The target is carbon monoxide dehydrogenase subunit G from Sulfuracidifex.

Target sequence: MELQGEEKIKDDTKLIEFLSKKENLICCIPGVVEKDGDKFLSKTKVGFISLELKGEIKDFQVDGNKFINVIEIQGAGMEITVKTTLEVEKMILKWKVEYQAEGGLAQSFKKIIDSQAEKVAKDIINCSLQKSGALS

Starting nanobody binder, numbered sequentially along its chain: EVQLVESGGGLVQAGGSLRLSCAASGFTISRNVMTWYRQAPGKEREWVAAIISGDLIDYADSVKGRFTISRDNSKNTVYLQMNSLKPEDTAVYYCNVYIFRNGRLVKEYWGQGTQVTVSS

The predicted pose of the binder on its target:
């Protein structure tokens, strides 16, 4: 599954500085209640179901204005791998999220995962824009 | 004690309809993941449809548009309305629940299954 989008921003440099720090990524993940280095615990609500999810940043690459991270999430009888690609250039943030869910509940949760992936991606982007001061 | 009891299976001609029921006890269906699976002889179990709290519903591509999952919370019962049945729908249909506590999957329960046979 793949999601992508673009956001207009007012400051490339501030956003690049923000996105270069791994801790800033974790701080913008919705529902994080505990963190320890690359690992975090998130509690999130999908419909009426509250879920506890364990996450870990497995890869975090910064190459000038390009950013790649890989997060592995475990919980709800599943393992979800999320790859995020970001590029900041000419007052535009381009983003792409690729995700795959495996495990016994992956099919039962497919529609939820797809809906939540879009919402979470947009929430993380907006949080990053606000906290960096790059929101236009 | 958690129990799931399927009913409504039977023999039907191609193009016909059946409604399966899954009566649940020992837990509240509206707060858990309720799923239908099916298994044809000699094949692996196949996910068919799920209904999750808040009316989140999804279907396997092979049944989309023909099958409708629903629930009646007052009867603690989940239904599978199967229309335009085909011989390839012949299987034992199982009701399943995934129980969550404190945001974690803690238990999975299965019904006994009900046979659906579609003849040409």
């Amino acid at each position: 599954m793949e999601l992508q989008g673009e956001e207009k921003i007012k400051d490339d440099t501030k956003l690049i500085e923000f996105l270069s720090k791994k801790e800033n990524l974790i701080c913008c993940i919705p529902g994080v209640v505990e963190k320890d280095g690359d690992k975090f615990l998130s509690k999130t609500k999908v419909g009426f179901i509250s879920l506890e999810l364990k996450g870990e940043i497995k890869d975090f690459q910064v190459d000038g204005n390009k950013f790649i991270n890989v997060i592995e999430i475990q919980g709800a009888g599943m393992e979800i791998t999320v790859k995020t690609t970001l590029e900041v250039e000419k007052m535009i943030l381009k983003w792409k999220v690729e995700y795959q869910a495996e495990g016994g509940l992956a099919q039962s949760f497919k529609k939820i995962i797809d809906s939540q992936a879009e919402k979470v991606a947009k929430d993380i982007i907006n949080c990053s824009l606000q906290k960096s001061g790059a929101l236009s | 004690e958690v129990q799931l009891v399927e009913s409504g299976g039977g023999l039907v001609q191609a193009g016909g309809s059946l409604r399966l029921s899954c009566a649940a006890s020992g837990f509240t269906i509206s707060r858990n993941v309720m799923t239908w699976y099916r298994q044809a002889p000699g094949k692996e179990r196949e996910w068919v449809a799920a209904i999750i709290s808040g009316d989140l519903i999804d279907y396997a591509d092979s049944v989309k548009g023909r099958f409708t999952i629903s629930r009646d919370n007052s009867k603690n019962t989940v239904y599978l309305q199967m229309n335009s049945l085909k011989p390839e729908d012949t299987a034992v249909y199982y009701c399943n629940v995934y129980i969550f506590r404190n945001g974690r999957l803690v238990k999975e329960y299965w019904g006994q299954g009900t046979q659906v046979t579609v003849s040409s």

Nothing here was measured in a laboratory: the structures and all effects on binding are computed predictions.

What does Arg104Leu do in the binder's CDR3, where the arginine rests against target Glu52 and forms a salt bridge with it?

Predicted binding stays about the same, so the starting design remains the incumbent, the best design so far. Leucine only grazes Glu52, while binder Val33 gains contact with target Leu105 and binder Tyr98 with target Gly104. That added packing may offset the lost charge pair.

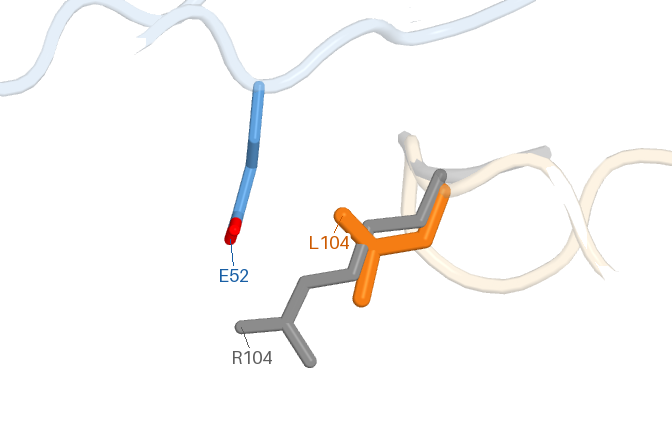
Arg104Leu beside target Glu52, with the old side chain gray, the new one orange and target residues blue. Only one of the repeated predictions is pictured each time, with dashes for its possible hydrogen bonds; only those that persist from model to model count as bonds in the text.

How does Ala50Gln fare in CDR2, where the binder's alanine sits against Ser108 of a target helix?

The variant is predicted to bind worse and is set aside. It cannot be placed reliably on the target, so its contacts are unknown. A space that suits a methyl group may be too tight for glutamine.

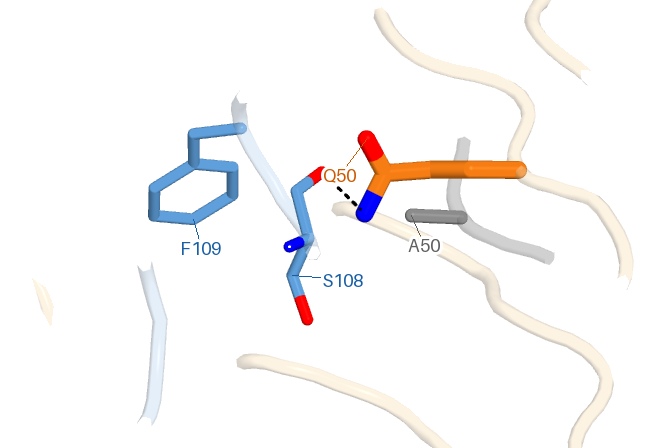
Ala50Gln with target Ser108 and Phe109.

Binder Arg31, in CDR1, only brushes target Ile49. What follows from Arg31Lys?

The change is predicted to leave binding much as it was, and is not kept. Lysine brushes Ile49 just as lightly, and binder Ile52 loses contact with target Ile112. Exchanging long, positive side chains at the edge of the interface probably matters little.

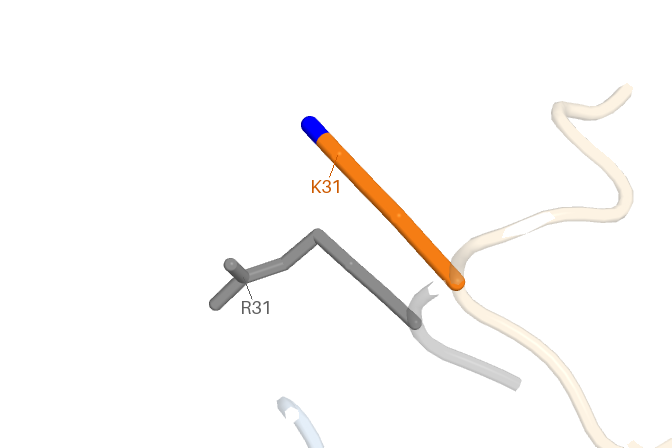
Arg31Lys, with no target residue near enough to be drawn.

Binder Leu56, in CDR2, lies against target Ile112. What is the effect of Leu56Phe?

This variant is predicted to bind about as well as the incumbent, which stays. The ring keeps Ile112 and reaches target Val46. Binder Val33 meets target Leu105 and binder Asp58 forms a salt bridge with target Lys111, but binder Thr35 loses its hydrogen bond to target Ser108. Gains and losses may roughly cancel.

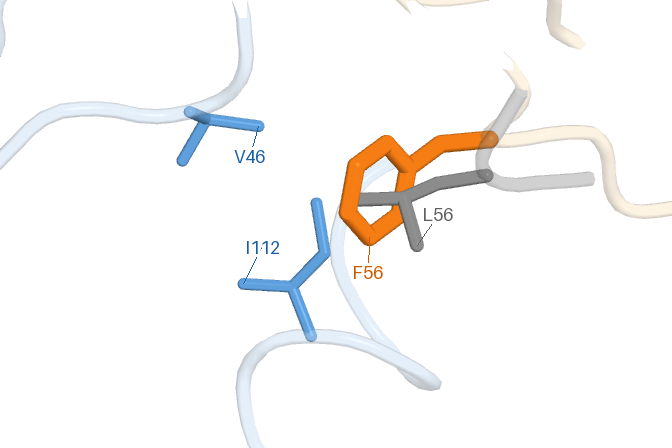
Leu56Phe with target Val46 and Ile112.

What happens with Gly103Tyr, given that this CDR3 glycine makes a backbone-to-backbone hydrogen bond with Glu52 in a target strand?

The change is predicted to impair binding and is dropped. No dependable arrangement of the complex emerges. Glycine allows backbone shapes that other residues find costly, so a bulky tyrosine may disturb the loop's approach to the strand.

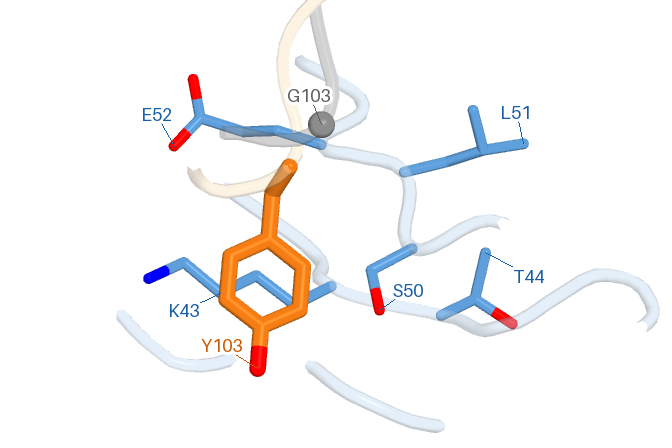
Gly103Tyr with target Lys43, Thr44, Ser50, Leu51 and Glu52.

What does Ala50Glu do, putting an acid where the binder's alanine touches target Ser108?

It is predicted to diminish binding, and alanine stays. The variant's position on the target is uncertain. Since neutral glutamine also does poorly here, size or buried polarity is a likelier cause than charge alone.

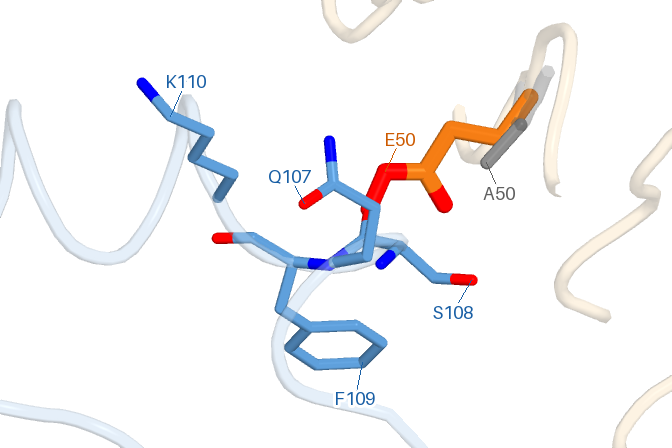
Ala50Glu with target Gln107, Ser108, Phe109 and Lys110.

Binder Ser53, in CDR2, hydrogen-bonds to the backbone of target Phe48 and touches both Phe48 and Ile49. How does Ser53Met compare?

Ser53Met is predicted to improve binding, and this variant becomes the incumbent. Methionine gives up Phe48 but keeps Ile49. Binder Val33 gains contact with target Leu105, binder Ile52 meets target Ser108, and binder Asp58 forms a salt bridge with target Lys111, while binder Thr35 loses its hydrogen bond to Ser108. A flexible, nonpolar side chain may suit this hydrophobic patch better than a hydroxyl, though the shifts elsewhere could contribute.

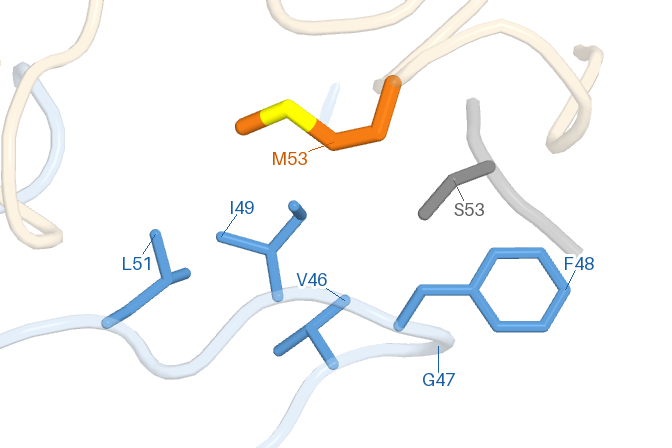
Ser53Met with target Val46, Gly47, Phe48, Ile49 and Leu51.

Next door, binder Gly54 has no lasting contact with the target. What comes of adding Gly54Asn to the new incumbent?

The variant is predicted to bind worse and is not adopted. Asparagine finds no steady partner either. Binder Gly103 gains a backbone hydrogen bond with target Ser50, and binder Ile52 loses contact with target Ser108. These shifts do not clearly explain the result.

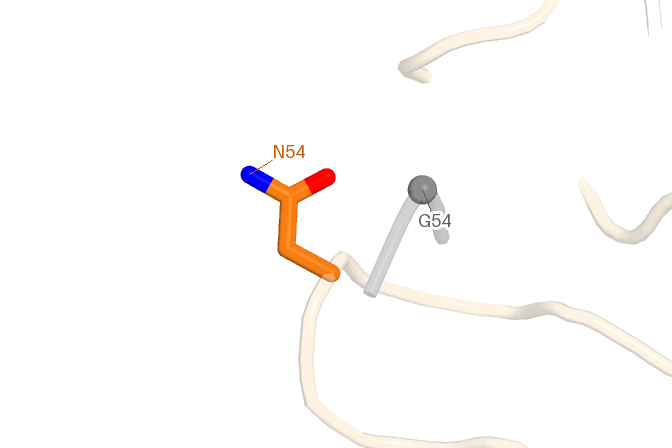
Gly54Asn, with the old binder laid onto the new pose and no target residue close enough to draw.

What do Ile52Trp, Met53Val and Gly103Ser do together? In the incumbent, Ile52 touches target Ser108 and Phe109, Met53 touches target Ile49, and Gly103 bonds to the backbone of target Glu52.

The combination is predicted to impair binding severely, so the incumbent stands. No trustworthy placement is found. Tryptophan may crowd the target helix and valine may lack methionine's reach, but no single change can be blamed.

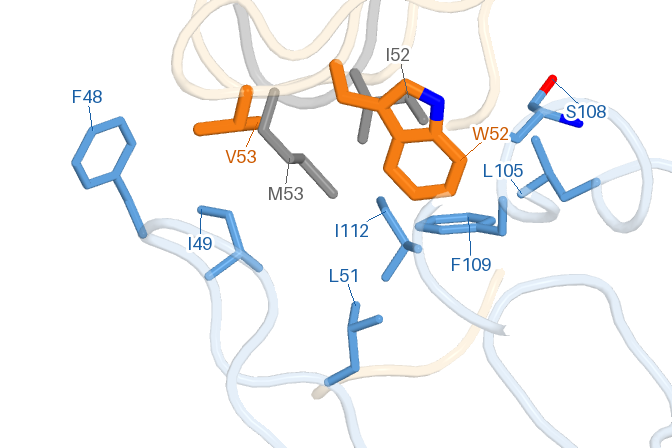
Ile52Trp and Met53Val laid onto the earlier design's pose, with target residues including Ile49, Ser108, Phe109 and Ile112.

How does the binder respond to Asp58Asn, Phe100Tyr and Gly103Arg? Its Asp58 forms a salt bridge with target Lys111, its CDR3 Phe100 nestles among target Leu51, Ala76 and Leu105, and its Gly103 pairs with the backbone of target Glu52.

It is predicted to bind far worse, and the changes are discarded. The new contacts cannot be assigned with confidence. A hydroxyl in a nonpolar pocket or a large residue in place of glycine could be costly, though the effects cannot be separated.

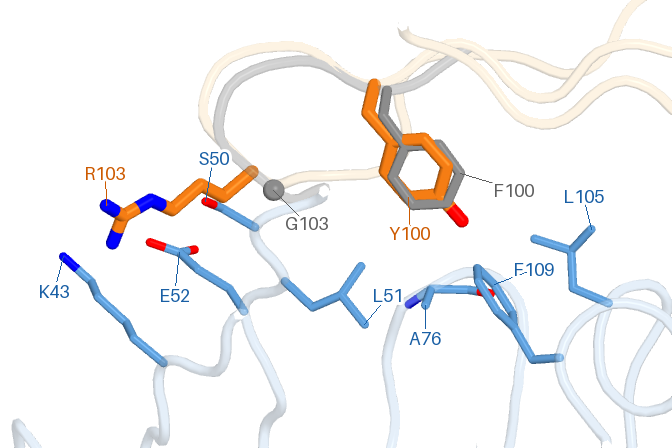
Phe100Tyr and Gly103Arg with target residues including Leu51, Glu52, Ala76, Leu105 and Phe109.

With Met53 in place, binder Arg104 still leans on target Glu52 and pairs with its charge. What does Arg104Leu do in this setting?

Here it is predicted to diminish binding, so arginine stays. Leucine lies against Glu52 but cannot form a salt bridge. This time no contacts appear elsewhere, which may be why a change that was neutral in the starting design now carries a cost.

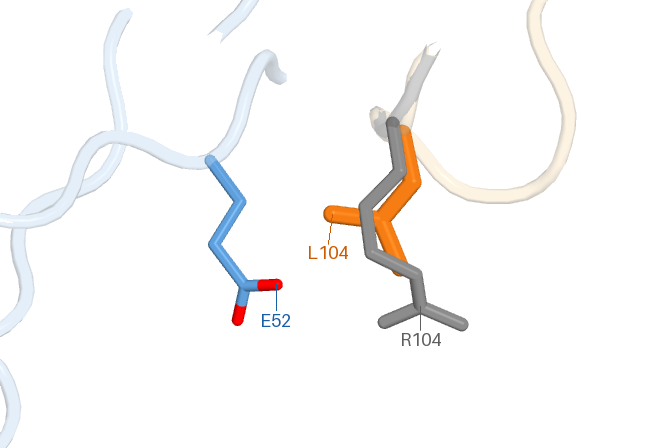
Arg104Leu with target Glu52.

What if Tyr98Phe, Gly103Ser and Arg104Leu come together in CDR3? Binder Tyr98 touches target Gly104 and Leu105 and hydrogen-bonds to the Gly104 backbone, while binder Gly103 and Arg104 both hold target Glu52.

The set is predicted to impair binding and is not carried forward. Phenylalanine keeps the packing without the hydrogen bond. Serine trades the Glu52 bond for one to the backbone of target Ser50, and touches Ser50 and Leu51. Leucine meets Glu52 without a salt bridge, and binder Thr35 regains its bond to target Ser108. Since Arg104Leu alone is unfavorable in this incumbent, the lost charge pair may account for part of the decline.

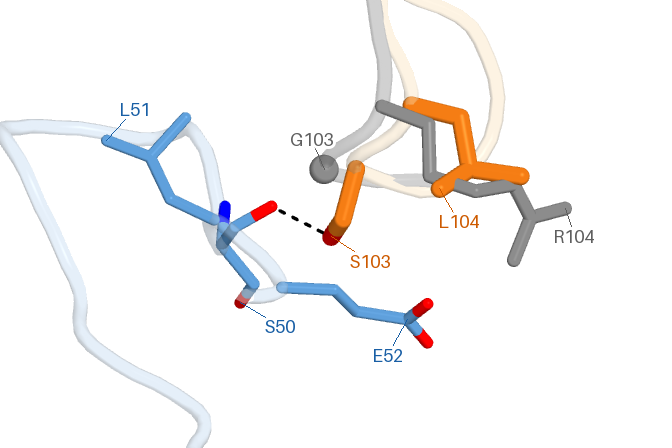
Gly103Ser and Arg104Leu with target Ser50, Leu51 and Glu52.

What results from Leu56Gln, Ile57Thr and Tyr98Trp? Binder Leu56 rests on target Ile112, binder Ile57 skims target Lys111, and binder Tyr98 engages target Gly104 and Leu105.

Together they are predicted to diminish binding sharply, leaving the incumbent in place. The complex is too uncertain to read contacts from. Tryptophan may be too bulky for the tyrosine's site, but the more polar CDR2 residues could also matter.

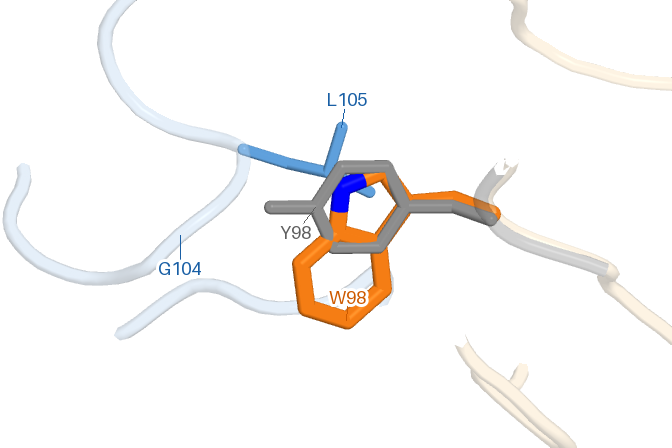
Tyr98Trp laid onto the earlier design's pose, with target Gly104 and Leu105.

Binder Ile29, in CDR1, makes no sustained contact with the target. How does Ile29Val fare?

Predicted binding is essentially unchanged, and the incumbent keeps its isoleucine. Valine has no steady contact either, so trimming a carbon here probably leaves the interface undisturbed.

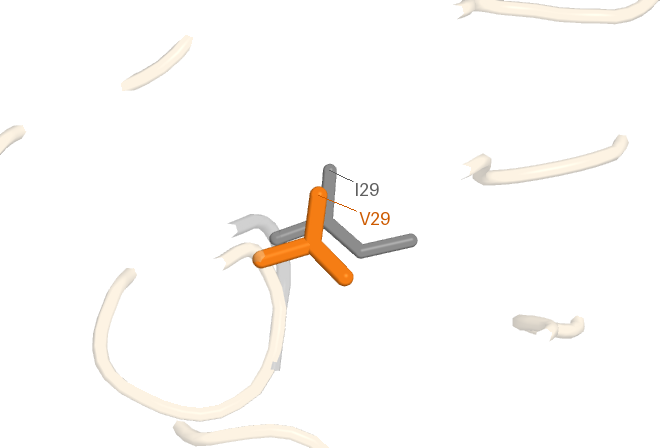
Ile29Val, with no target residue within drawing distance.

What is the joint effect of Ala50Leu, Ile52Val and Tyr98Met? Binder Ala50 touches target Ser108, binder Ile52 touches target Ser108 and Phe109, and binder Tyr98 lies against target Gly104 and Leu105, bonding to the Gly104 backbone.

This variant is predicted to bind much worse and is rejected. It has no reliable docked position. Crowding by leucine would fit the results for glutamine and glutamate at position 50, although the accompanying changes may share responsibility.

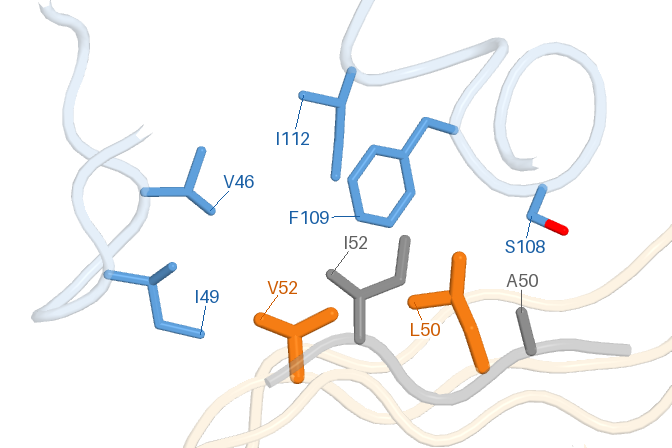
Ile52Val and Ala50Leu with target Val46, Ile49, Ser108, Phe109 and Ile112.

What do Gly54Asn, Leu56Asp and Asp58Asn do together in CDR2? Binder Gly54 has no steady partner, binder Leu56 rests on target Ile112, and binder Asp58 touches target Lys111 and forms a salt bridge with it.

The combination is predicted to boost binding greatly, and the variant becomes the incumbent. Asn54 touches target Val46, while Asp56 only grazes Lys111 and Ile112. Asn58 stays against Lys111 and exchanges the salt bridge for a hydrogen bond to the backbone of target Ser108. Binder Met53 now reaches target Phe109, and the backbone of binder Ile57 bonds to Lys111. Binder Tyr37 and Tyr98 lose, respectively, a hydrogen bond and packing with target Gly104, and binder Trp47 loses its packing with Ser108.

CDR2 may sit more snugly along the target helix, with Asp56 perhaps keeping a negative charge near Lys111. No one change can take the credit, and Gly54Asn alone was unfavorable, so its effect may depend on its neighbors.

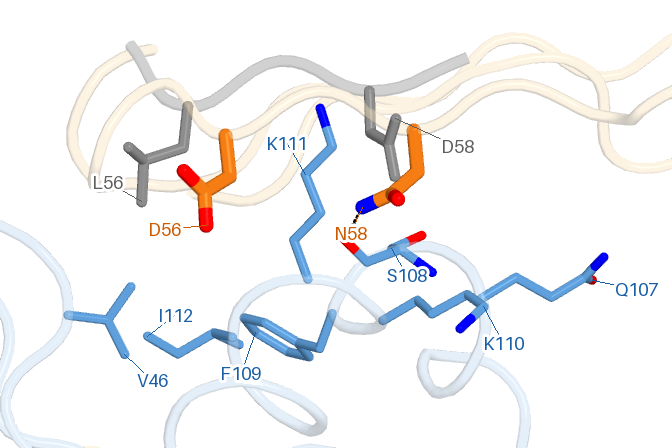
Asp58Asn and Leu56Asp with target residues including Val46, Ser108, Lys111 and Ile112.

Binder Met53 now lies against target Val46, Ile49 and Phe109. What does Met53Val do?

It is predicted to impair binding greatly, so methionine is retained. Valine keeps Val46 and Ile49 but loses Phe109, while binder Phe100 gains contact with Ile49. The short, branched side chain probably cannot span the gap between the target's strands and helix as methionine does.

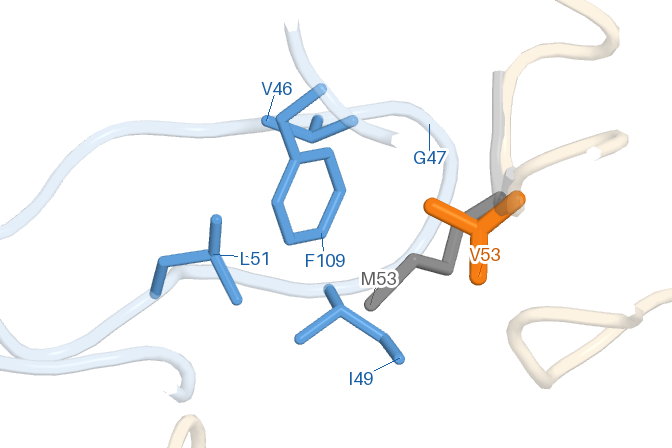
Met53Val with target Val46, Gly47, Ile49, Leu51 and Phe109.

The best design overall carries Ser53Met, Gly54Asn, Leu56Asp and Asp58Asn. It is predicted to bind far better than the starting nanobody, and its interface is modelled with confidence.

Final sequence: EVQLVESGGGLVQAGGSLRLSCAASGFTISRNVMTWYRQAPGKEREWVAAIIMNDDINYADSVKGRFTISRDNSKNTVYLQMNSLKPEDTAVYYCNVYIFRNGRLVKEYWGQGTQVTVSS

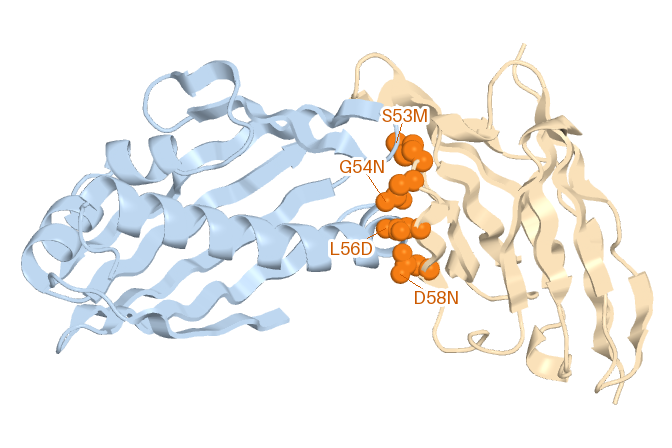
The whole final complex, with the target pale blue, the binder pale orange and the side chains that differ from the start as orange spheres.

The predictions favor a binder that covers the hydrophobic surface between the target's strands and helix. Binder position 53 does best with a long, flexible, nonpolar side chain, with methionine reaching target Val46, Ile49 and Phe109. Binder Phe100 sits among target Leu51, Ala76, Leu105 and Phe109, and binder Val33, Ile52 and Tyr98 extend the packing. None of those four was changed alone, so their importance is inferred mainly from their contacts.

Around this core, the predictions favor polar anchors. Along the helix, the binder's framework Trp47 and CDR2 Asn58 hydrogen-bond to target Ser108, and the backbone of binder Ile57 bonds to target Lys111. Binder Asn54, Asp56 and Asn58 are supported as a set. At the strand, glycine at binder position 103 and a positive arginine at 104 hold target Glu52 through backbone pairing and a salt bridge.

The predictions argue against enlarging binder Ala50, putting a bulky residue at 103, shortening Met53 to valine, introducing Asn54 by itself, or replacing Arg104 with leucine once Met53 is present. Tryptophan at binder position 52 or 98 and tyrosine at 100 also merit caution, though each appears only alongside other changes. Conservative swaps at binder positions 29 and 31, and phenylalanine in place of leucine at 56, offer no predicted gain.